# Side-chain replacements in a minibinder against a YebG family protein

The target is a YebG family protein from Gammaproteobacteria.

Target sequence: MAVQAVFYSDKDGFEAAIKEPQRLMFTSKAEADKRDKILELAGELQVFLEREVPDLGEDLAERCGIALAEHSDLLKTALKKPSALNEPAAEEDT

Starting binder sequence: SEEERENVLLTISNSGDGGPLRATVFADGTIRIDGFAELSEERRRAVFAALVEFAERLSPEFDIPLSRFRIVFDDPAGGEEVFTVDELRRFLAQ

Predicted complex (target, then binder):
């Protein structure tokens, strides 16, 4: 019998991962580590936003930090092509 | 067979070095949870709720009757505790 191994980021948490395995469980440790890095970035963005936009508040800074971090690759693209942020969801944008 | 009962079907691991929870699902219906003893009581309850739902999904996936699952946790005193799904359901209903 082949053993199936899955990985999750502890920053998402075990409970959430087993409830939403399609989104939060990965078949490679590298993918789970990537998720963990995204969530680490989200935490840094929260601190950054609390500093740079102090009226934002802790809750909104956290939510914004997560949203930005989860789309970090899109943000990188937008540095060269700002309109990429707001184009319709396309399968193969460059 | 007895060897198949001891076979691992699925391992669930966090990606990092520090997260407490790992799970191993065995062909005999044992679900072993490592790192449970270190959790807060509130989190233990959330993990129990998630594990009941998890076992309910695993049952048809691996053709293991729900009544056969044995959920095994580490005890703060260094031993193990064993619960059935029904025992966890009754605990959660309180």
């Amino acid at each position: 019998m082949a053993v199936q191994a899955v990985f999750y980021s502890d920053k998402d948490g075990f409970e959430a991962a087993i409830k939403e395995p399609q989104r939060l469980m990965f078949t490679s440790k590298a993918e789970a580590d990537k998720r963990d890095k995204i969530l680490e970035l989200a935490g840094e963005l929260q601190v950054f936003l609390e500093r740079e936009v102090p009226d934002l508040g802790e809750d909104l800074a956290e939510r914004c930090g997560i949203a930005l971090a989860e789309h970090s690759d899109l943000l990188k693209t937008a540095l060269k092509k700002p309109s990429a942020l707001n184009e319709p969801a396309a399968e193969e944008d460059t | 067979s007895e060897e198949e009962r001891e076979n691992v079907l699925l391992t669930i691991s966090n990606s990092g070095d520090g997260g407490p929870l790992r799970a191993t699902v065995f062909a005999d219906g044992t679900i072993r949870i490592d790192g449970f003893a270190e959790l807060s009581e509130e989190r233990r309850r959330a993990v129990f709720a998630a594990l009941v739902e998890f076992a309910e999904r695993l049952s048809p996936e691996f053709d293991i009757p729900l009544s056969r699952f044995r959920i095994v946790f580490d005890d703060p005193a260094g031993g193990e505790e064993v619960f059935t799904v029904d025992e966890l359901r009754r605990f959660l209903a309180q």

All structures and changes in binding described here are computed predictions, not laboratory measurements.

## Glutamine in place of Glu53

The first step puts glutamine in place of Glu53, a residue of the binder's first helix that only grazes the target's Lys19. The modelled interaction is essentially unchanged. Glutamine makes the same glancing contact, so the negative charge seems to contribute little. The starting design remains the parent sequence, the best so far and the basis for the next step.

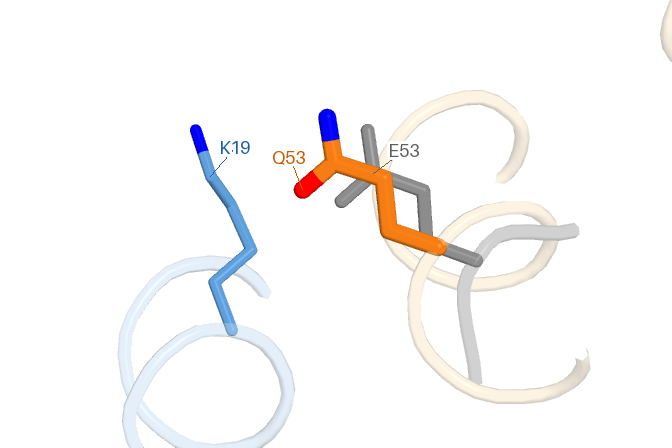
Glutamine in place of Glu53 beside the target's Lys19, with the old side chain gray, the new one orange and target residues blue. These views use one predicted model apiece and draw its polar contacts as dashes; some don't hold up in repeat predictions, and the text doesn't count them.

## Leucine in place of Ile12, alanine in place of Arg43

Ile12, on the binder's first strand, rests against the target's Val6, Tyr8 and Met25, while Arg43, on the first helix, forms a salt bridge with the target's Glu15. With leucine and alanine in their places, the design is expected to be a far weaker binder and is dropped. The prediction yields no reliable arrangement of the complex. Losing a strand-favoring, β-branched side chain or a charge pair could matter, but this step cannot separate them.

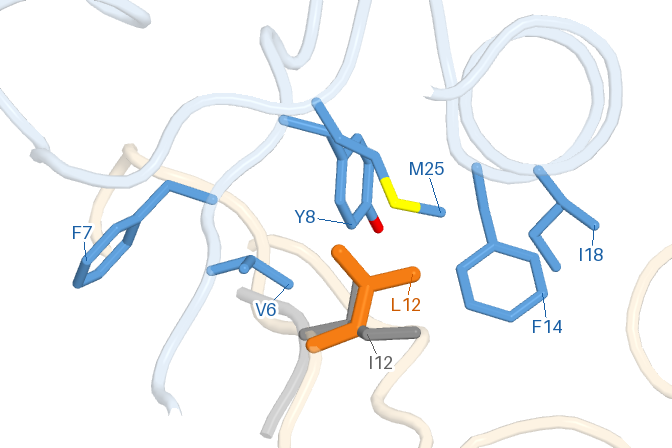
Leucine in place of Ile12, with the target's Val6, Phe7, Tyr8, Phe14, Ile18 and Met25.

## Tyrosine in place of Val47

This step tries tyrosine at the binder's Val47, a helix residue lying against the target's Phe14 and Glu15. The variant scores below the parent sequence, which is retained. Tyrosine reaches the same two residues, but the binder's Arg43 loses its salt bridge to Glu15. The ring is probably too bulky to fit without disturbing its neighbors.

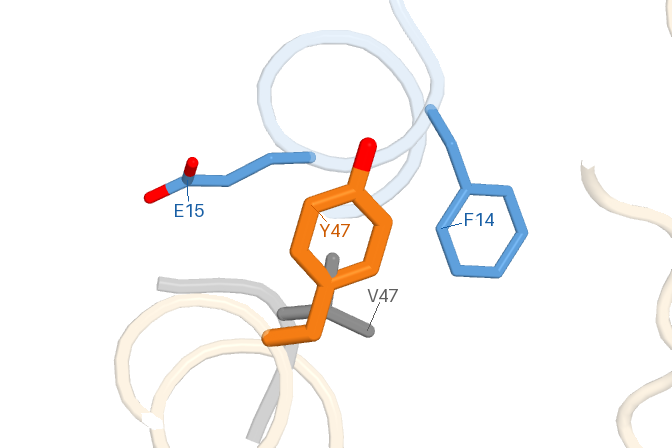
Tyrosine in place of Val47, with the target's Phe14 and Glu15.

## Phenylalanine in place of Leu51

One helical turn along, the binder's Leu51 also meets the target's Phe14. Phenylalanine here gives a poorer predicted binder, so leucine stays. The ring still touches Phe14, and the contacts do not explain the decline, although a rigid aromatic group may fit less easily than leucine.

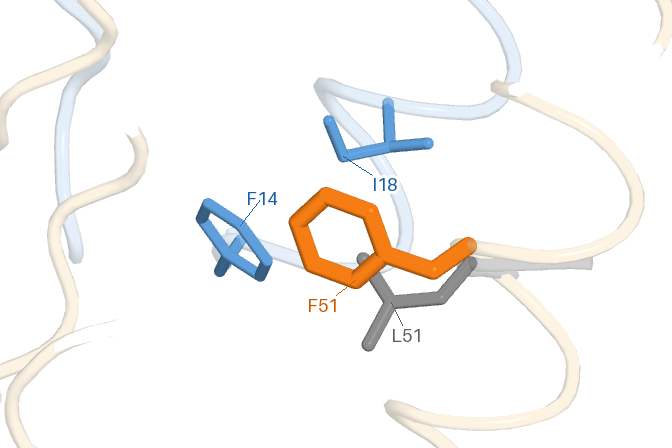
Phenylalanine in place of Leu51, with the target's Phe14 and Ile18.

## Serine in place of Asn14

Asn14, on the binder's first strand, lies against the target's Tyr8. With serine in its place, the modelled interaction gets stronger, and this design becomes the parent sequence. Serine keeps the Tyr8 contact, and the binder's Pro20 now meets the target's Asp10. The smaller side chain may let the adjoining loop settle closer.

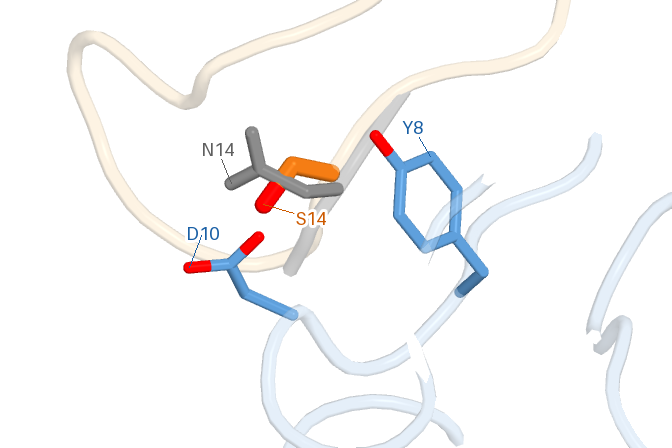
Serine in place of Asn14, with the target's Tyr8 and Asp10.

## Leucine in place of Val8, phenylalanine in place of Arg57

The binder's Val8, in a loop, touches the target's Val3, and Arg57, on the first helix, hydrogen-bonds to the backbone of the target's Ile18. Substituting leucine and phenylalanine, respectively, leaves predicted binding about level, and neither is kept. Leucine still meets Val3, while phenylalanine trades the hydrogen bond for contact with the target's Pro21 and Gln22. Gains elsewhere, including a salt bridge from the binder's Glu53 to the target's Lys19, may offset contacts lost by the binder's Pro20 and Leu51.

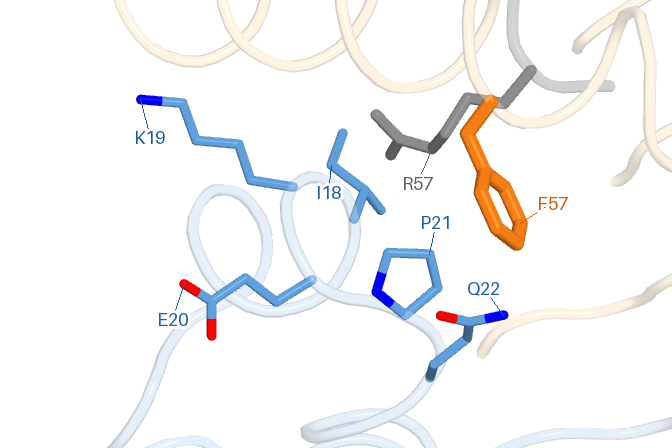
Phenylalanine in place of Arg57, with the target's Ile18, Lys19, Glu20, Pro21 and Gln22.

## Glutamate in place of Arg43, serine in place of Ala50

Glutamate replaces the binder's Arg43, the partner of the target's Glu15, and serine replaces Ala50, which sits against the target's Glu15, Ile18 and Lys19. The modelled interaction gets weaker, and the parent sequence stands. Glu43 finds no stable partner, Ser50 no longer reaches Lys19, and the binder's Val47 loses touch with Glu15. Repulsion between the two glutamates is plausible, as is a cost for placing a hydroxyl beside nonpolar Ile18, but neither is tested alone.

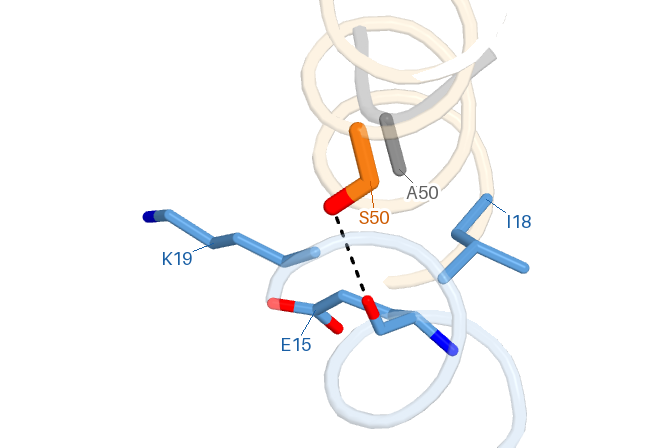
Serine in place of Ala50, with the target's Glu15, Ile18 and Lys19.

## Glycine in place of Pro20

Pro20, in the loop after the binder's first strand, touches the target's Asp10. With glycine there, the design is a better predicted binder and is adopted as the parent sequence. Glycine itself only brushes the target's Tyr8 and Asp10, but the binder's Ser15 exchanges a hydrogen bond with the target's Asp33 for one with the backbone of Asp10. The benefit may come from a freer loop, which could let the end of the strand align better.

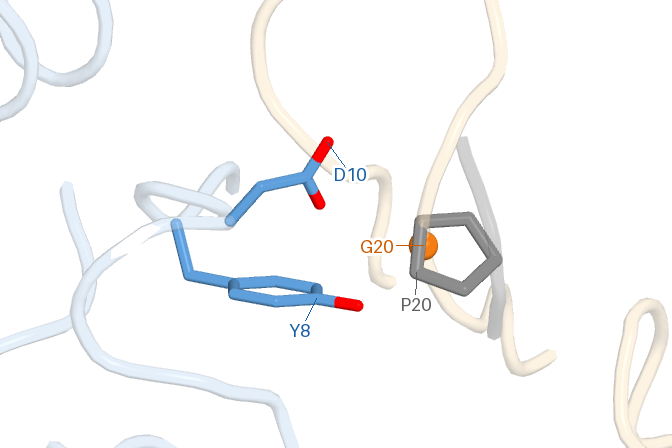
Glycine in place of Pro20, with the target's Tyr8 and Asp10.

## Arginine in place of both Gly16 and Glu53

The binder's Gly16, in the same loop, makes slight contact with the target's Lys29 and Asp33, and Glu53 now has no consistent partner. Arginine at both positions makes no appreciable difference to predicted binding, so the parent sequence is unchanged. Arg16 lies against the target's Asp10, Arg53 engages nothing steadily, and the binder's Asp17 pairs with the target's Lys29. Such exposed contacts may be worth little in competition with water.

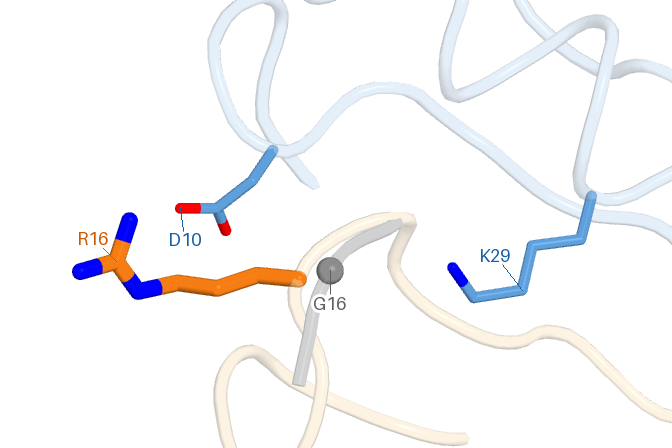
Arginine in place of Gly16, with the target's Asp10 and Lys29.

## Arginine in place of Ser15, leucine in place of Phe54

Ser15, on the binder's first strand, hydrogen-bonds to the backbone of the target's Tyr8 and Asp10 and touches its Ala32. Phe54, on the first helix, rests on the target's Ile18. With arginine and leucine in their places, the design is expected to be a stronger binder, and both pass into the parent sequence.

Arg15 pairs backbone to backbone with Tyr8 and Asp10, extends across the target's Phe7, Lys29 and Ala32, and forms a salt bridge with its Asp33, despite the nearby positive charge of Lys29. Leu54 keeps the Ile18 contact, while the binder's Ala46 and Arg57 pick up the target's Glu15 and Pro21, respectively. Either the reach of arginine or a better-seated helix could account for the gain.

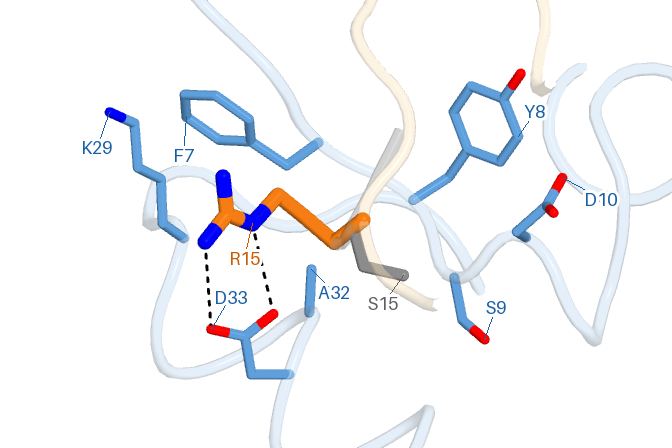
Arginine in place of Ser15, with the target's Phe7, Tyr8, Ser9, Asp10, Lys29, Ala32 and Asp33.

## Arginine in place of Leu10, alanine in place of Val47

This step puts arginine at the binder's Leu10, a strand residue against the target's Gln4 and Val6, and alanine at Val47, which now touches only the target's Glu15. The pair scores below the parent sequence and is discarded. Arg10 hydrogen-bonds to Gln4 and still meets Val6, but Ala47 scarcely reaches Glu15, and the binder's Arg43 no longer lies closely against it. A charge beside nonpolar Val6, a gap under the helix, or both may be responsible.

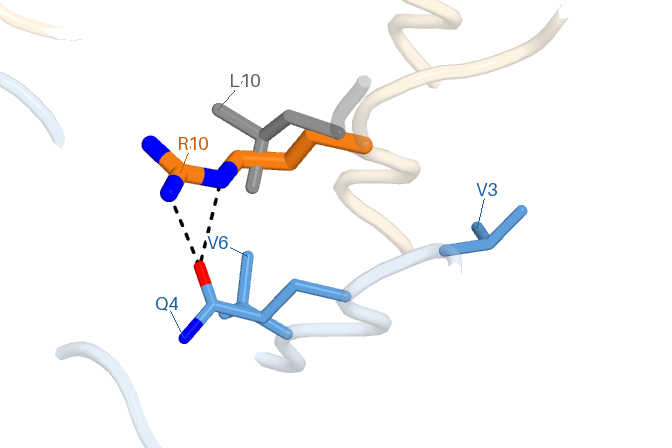
Arginine in place of Leu10, with the target's Val3, Gln4 and Val6.

## Tyrosine in place of Ala50

In the parent sequence, Ala50 nestles among the target's Phe14, Glu15 and Ile18. Tyrosine in its place makes the modelled interaction much weaker, and alanine is retained. The ring touches the same three residues, but the binder's Arg43 and Val47 lose close contact with Glu15, and its Leu51 loses Phe14. Although the binder's Ile12 gains contact with Phe14, the pattern suggests that tyrosine wedges the two helices apart.

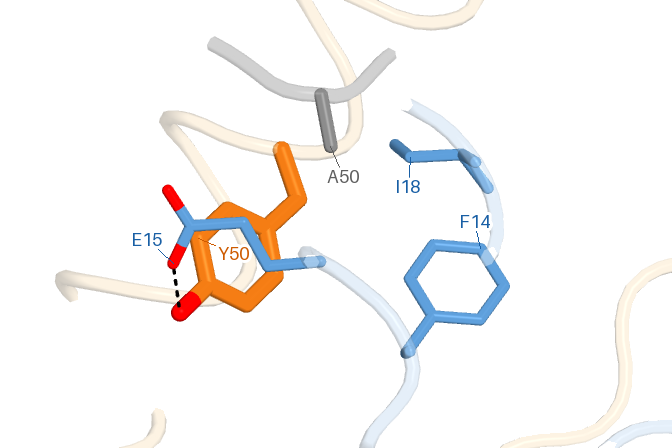
Tyrosine in place of Ala50, with the target's Phe14, Glu15 and Ile18.

## Isoleucine in place of Ser13

The binder's Ser13 forms backbone hydrogen bonds with the target's Val6 and Tyr8 and lies beside its Phe7. Isoleucine here scores level with the parent sequence and is not kept. All three contacts persist, though the binder's Arg15 sits less closely against the target's Asp33. The extra nonpolar surface seems to bring no net benefit.

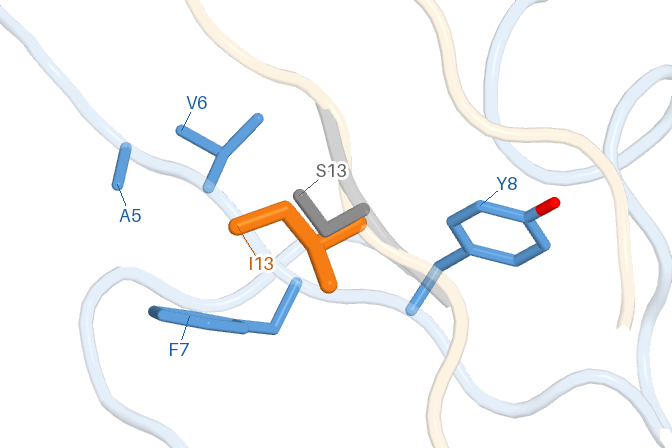
Isoleucine in place of Ser13, with the target's Ala5, Val6, Phe7 and Tyr8.

## Threonine in place of Ser13

Threonine is tried at the same strand position, where serine touches the target's Val6, Phe7 and Tyr8. Predicted binding again holds steady, and serine stays. Threonine preserves those contacts, suggesting that the position contributes mainly through its backbone, which all three residues supply alike.

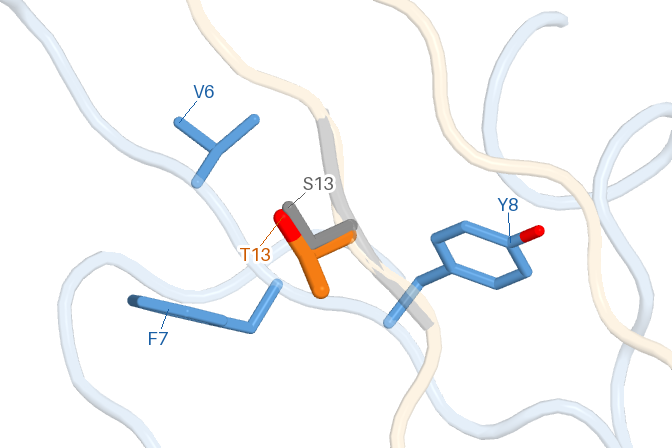
Threonine in place of Ser13, with the target's Val6, Phe7 and Tyr8.

## Alanine in place of Arg43, isoleucine in place of Val47

The binder's Arg43 and Val47 both contact the target's Glu15, the former through a salt bridge. With alanine and isoleucine in their places, the modelled interaction is about as strong as before, and the parent sequence stands. Ala43 has no lasting contact, while Ile47 meets the target's Phe14 instead. The salt bridge is thus dispensable here, perhaps because isoleucine compensates. This casts suspicion on Leu12 for the earlier sharp decline that also involved Ala43, although the backgrounds differ.

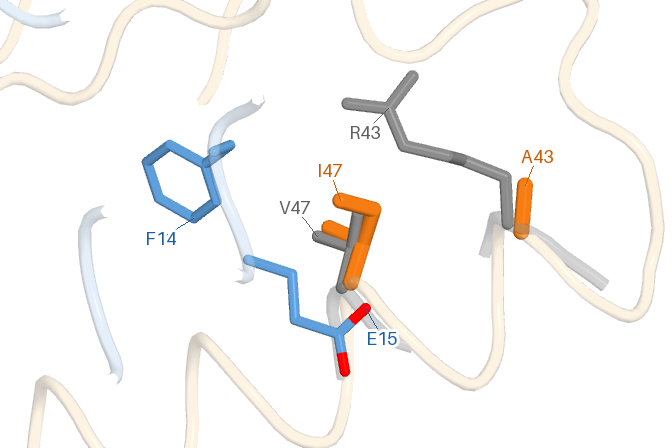
Isoleucine in place of Val47 and alanine in place of Arg43, with the target's Phe14 and Glu15.

## Leucine in place of Arg57

The binder's Arg57 hydrogen-bonds to the backbone of the target's Ile18 and leans on its Pro21. Leucine yields neither a better nor a poorer predicted binder and is not carried forward. It only skims both residues, while the binder's Glu53 forms a salt bridge with the target's Lys19. As with phenylalanine earlier, this edge of the interface appears able to exchange one polar contact for another.

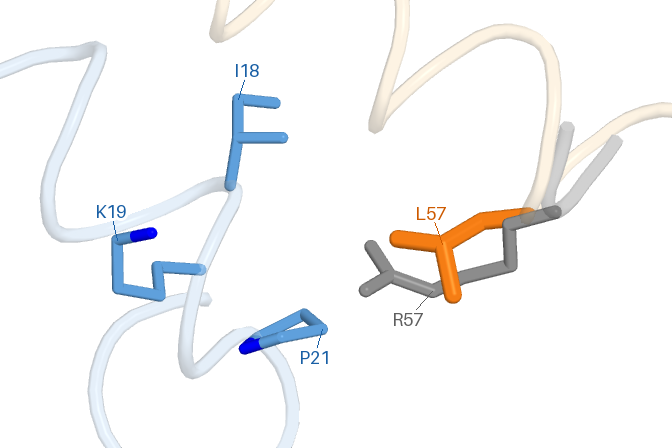
Leucine in place of Arg57, with the target's Ile18, Lys19 and Pro21.

## Phenylalanine in place of Arg43, valine in place of Leu54

Phenylalanine replaces the binder's Arg43, paired with the target's Glu15, and valine replaces Leu54, which covers the target's Ile18. The result is expected to be a weaker binder than the parent sequence and is set aside. Phe43 makes no steady contact and Val54 still meets Ile18, but the binder's Ala23 and Val47 lose the target's Phe14 and Glu15, respectively. Valine is shorter than leucine and less suited to a helix, which may loosen the fit, though the change at position 43 could also contribute.

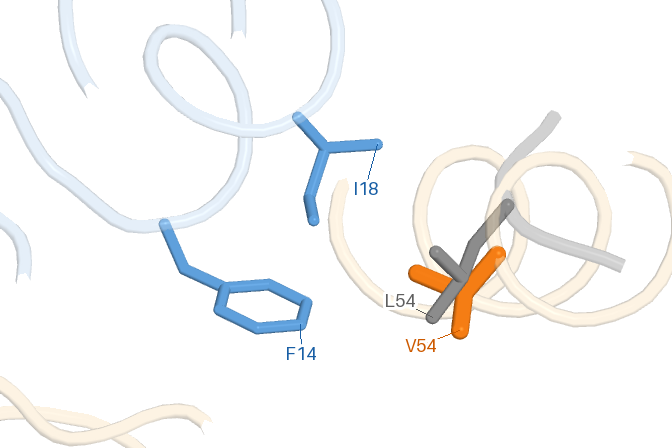
Valine in place of Leu54, with the target's Phe14 and Ile18.

## Lysine in place of Glu53

The binder's Glu53 lightly touches the target's Ile18 and Lys19. Reversing its charge with lysine leaves the modelled interaction much the same, so glutamate remains. Lysine grazes only Ile18, consistent with a peripheral position where charge matters little.

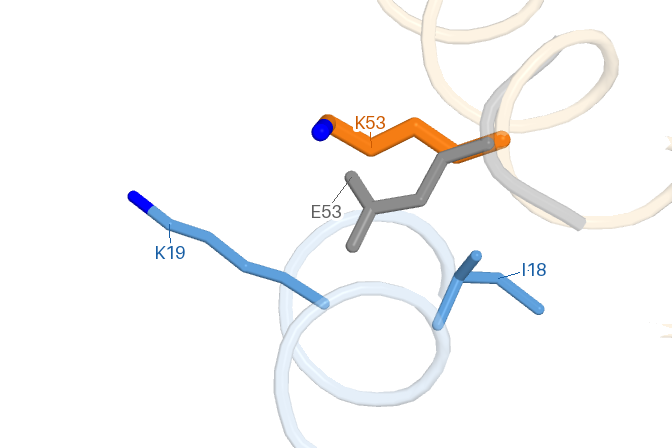
Lysine in place of Glu53, with the target's Ile18 and Lys19.

## The resulting design

The best design carries serine in place of Asn14, arginine in place of Ser15, glycine in place of Pro20 and leucine in place of Phe54. It is expected to be a far stronger binder than the starting design, and its interface is predicted with confidence.

Final binder sequence: SEEERENVLLTISSRGDGGGLRATVFADGTIRIDGFAELSEERRRAVFAALVELAERLSPEFDIPLSRFRIVFDDPAGGEEVFTVDELRRFLAQ

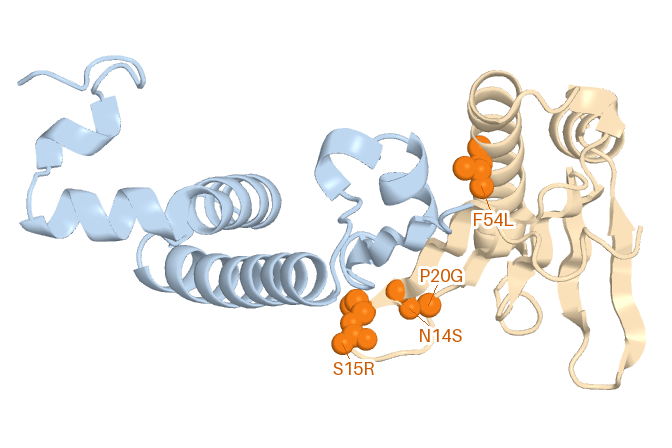
The whole final complex, with the target pale blue, the binder pale orange and side chains that differ from the start as orange spheres.

## What the target asks of a binder

The predictions favor a binder strand, residues 9 to 15, paired through its backbone with the target's Gln4, Val6, Tyr8 and Asp10. Nonpolar Leu10 and Ile12 of the binder cover the target's Val6 and are best retained, although each is replaced only alongside another change. Serine is preferred to asparagine at binder position 14, and glycine to proline at position 20. Arginine at 15 reaches the target's Asp33 and is favored together with leucine at 54.

Against the target's helical face of Phe14, Glu15 and Ile18, the predictions favor compact aliphatic side chains on the binder: valine or perhaps isoleucine at 47, alanine at 50, and leucine at 51 and 54. Binder residues Leu21 and Ala23 also border Phe14. Arginine at binder position 43 complements Glu15, though it is not always required, and positions 13, 53 and 57 tolerate varied chemistry. The clearest thing to avoid is an aromatic ring at 47, 51 or especially 50, where added bulk weakens the modelled interaction.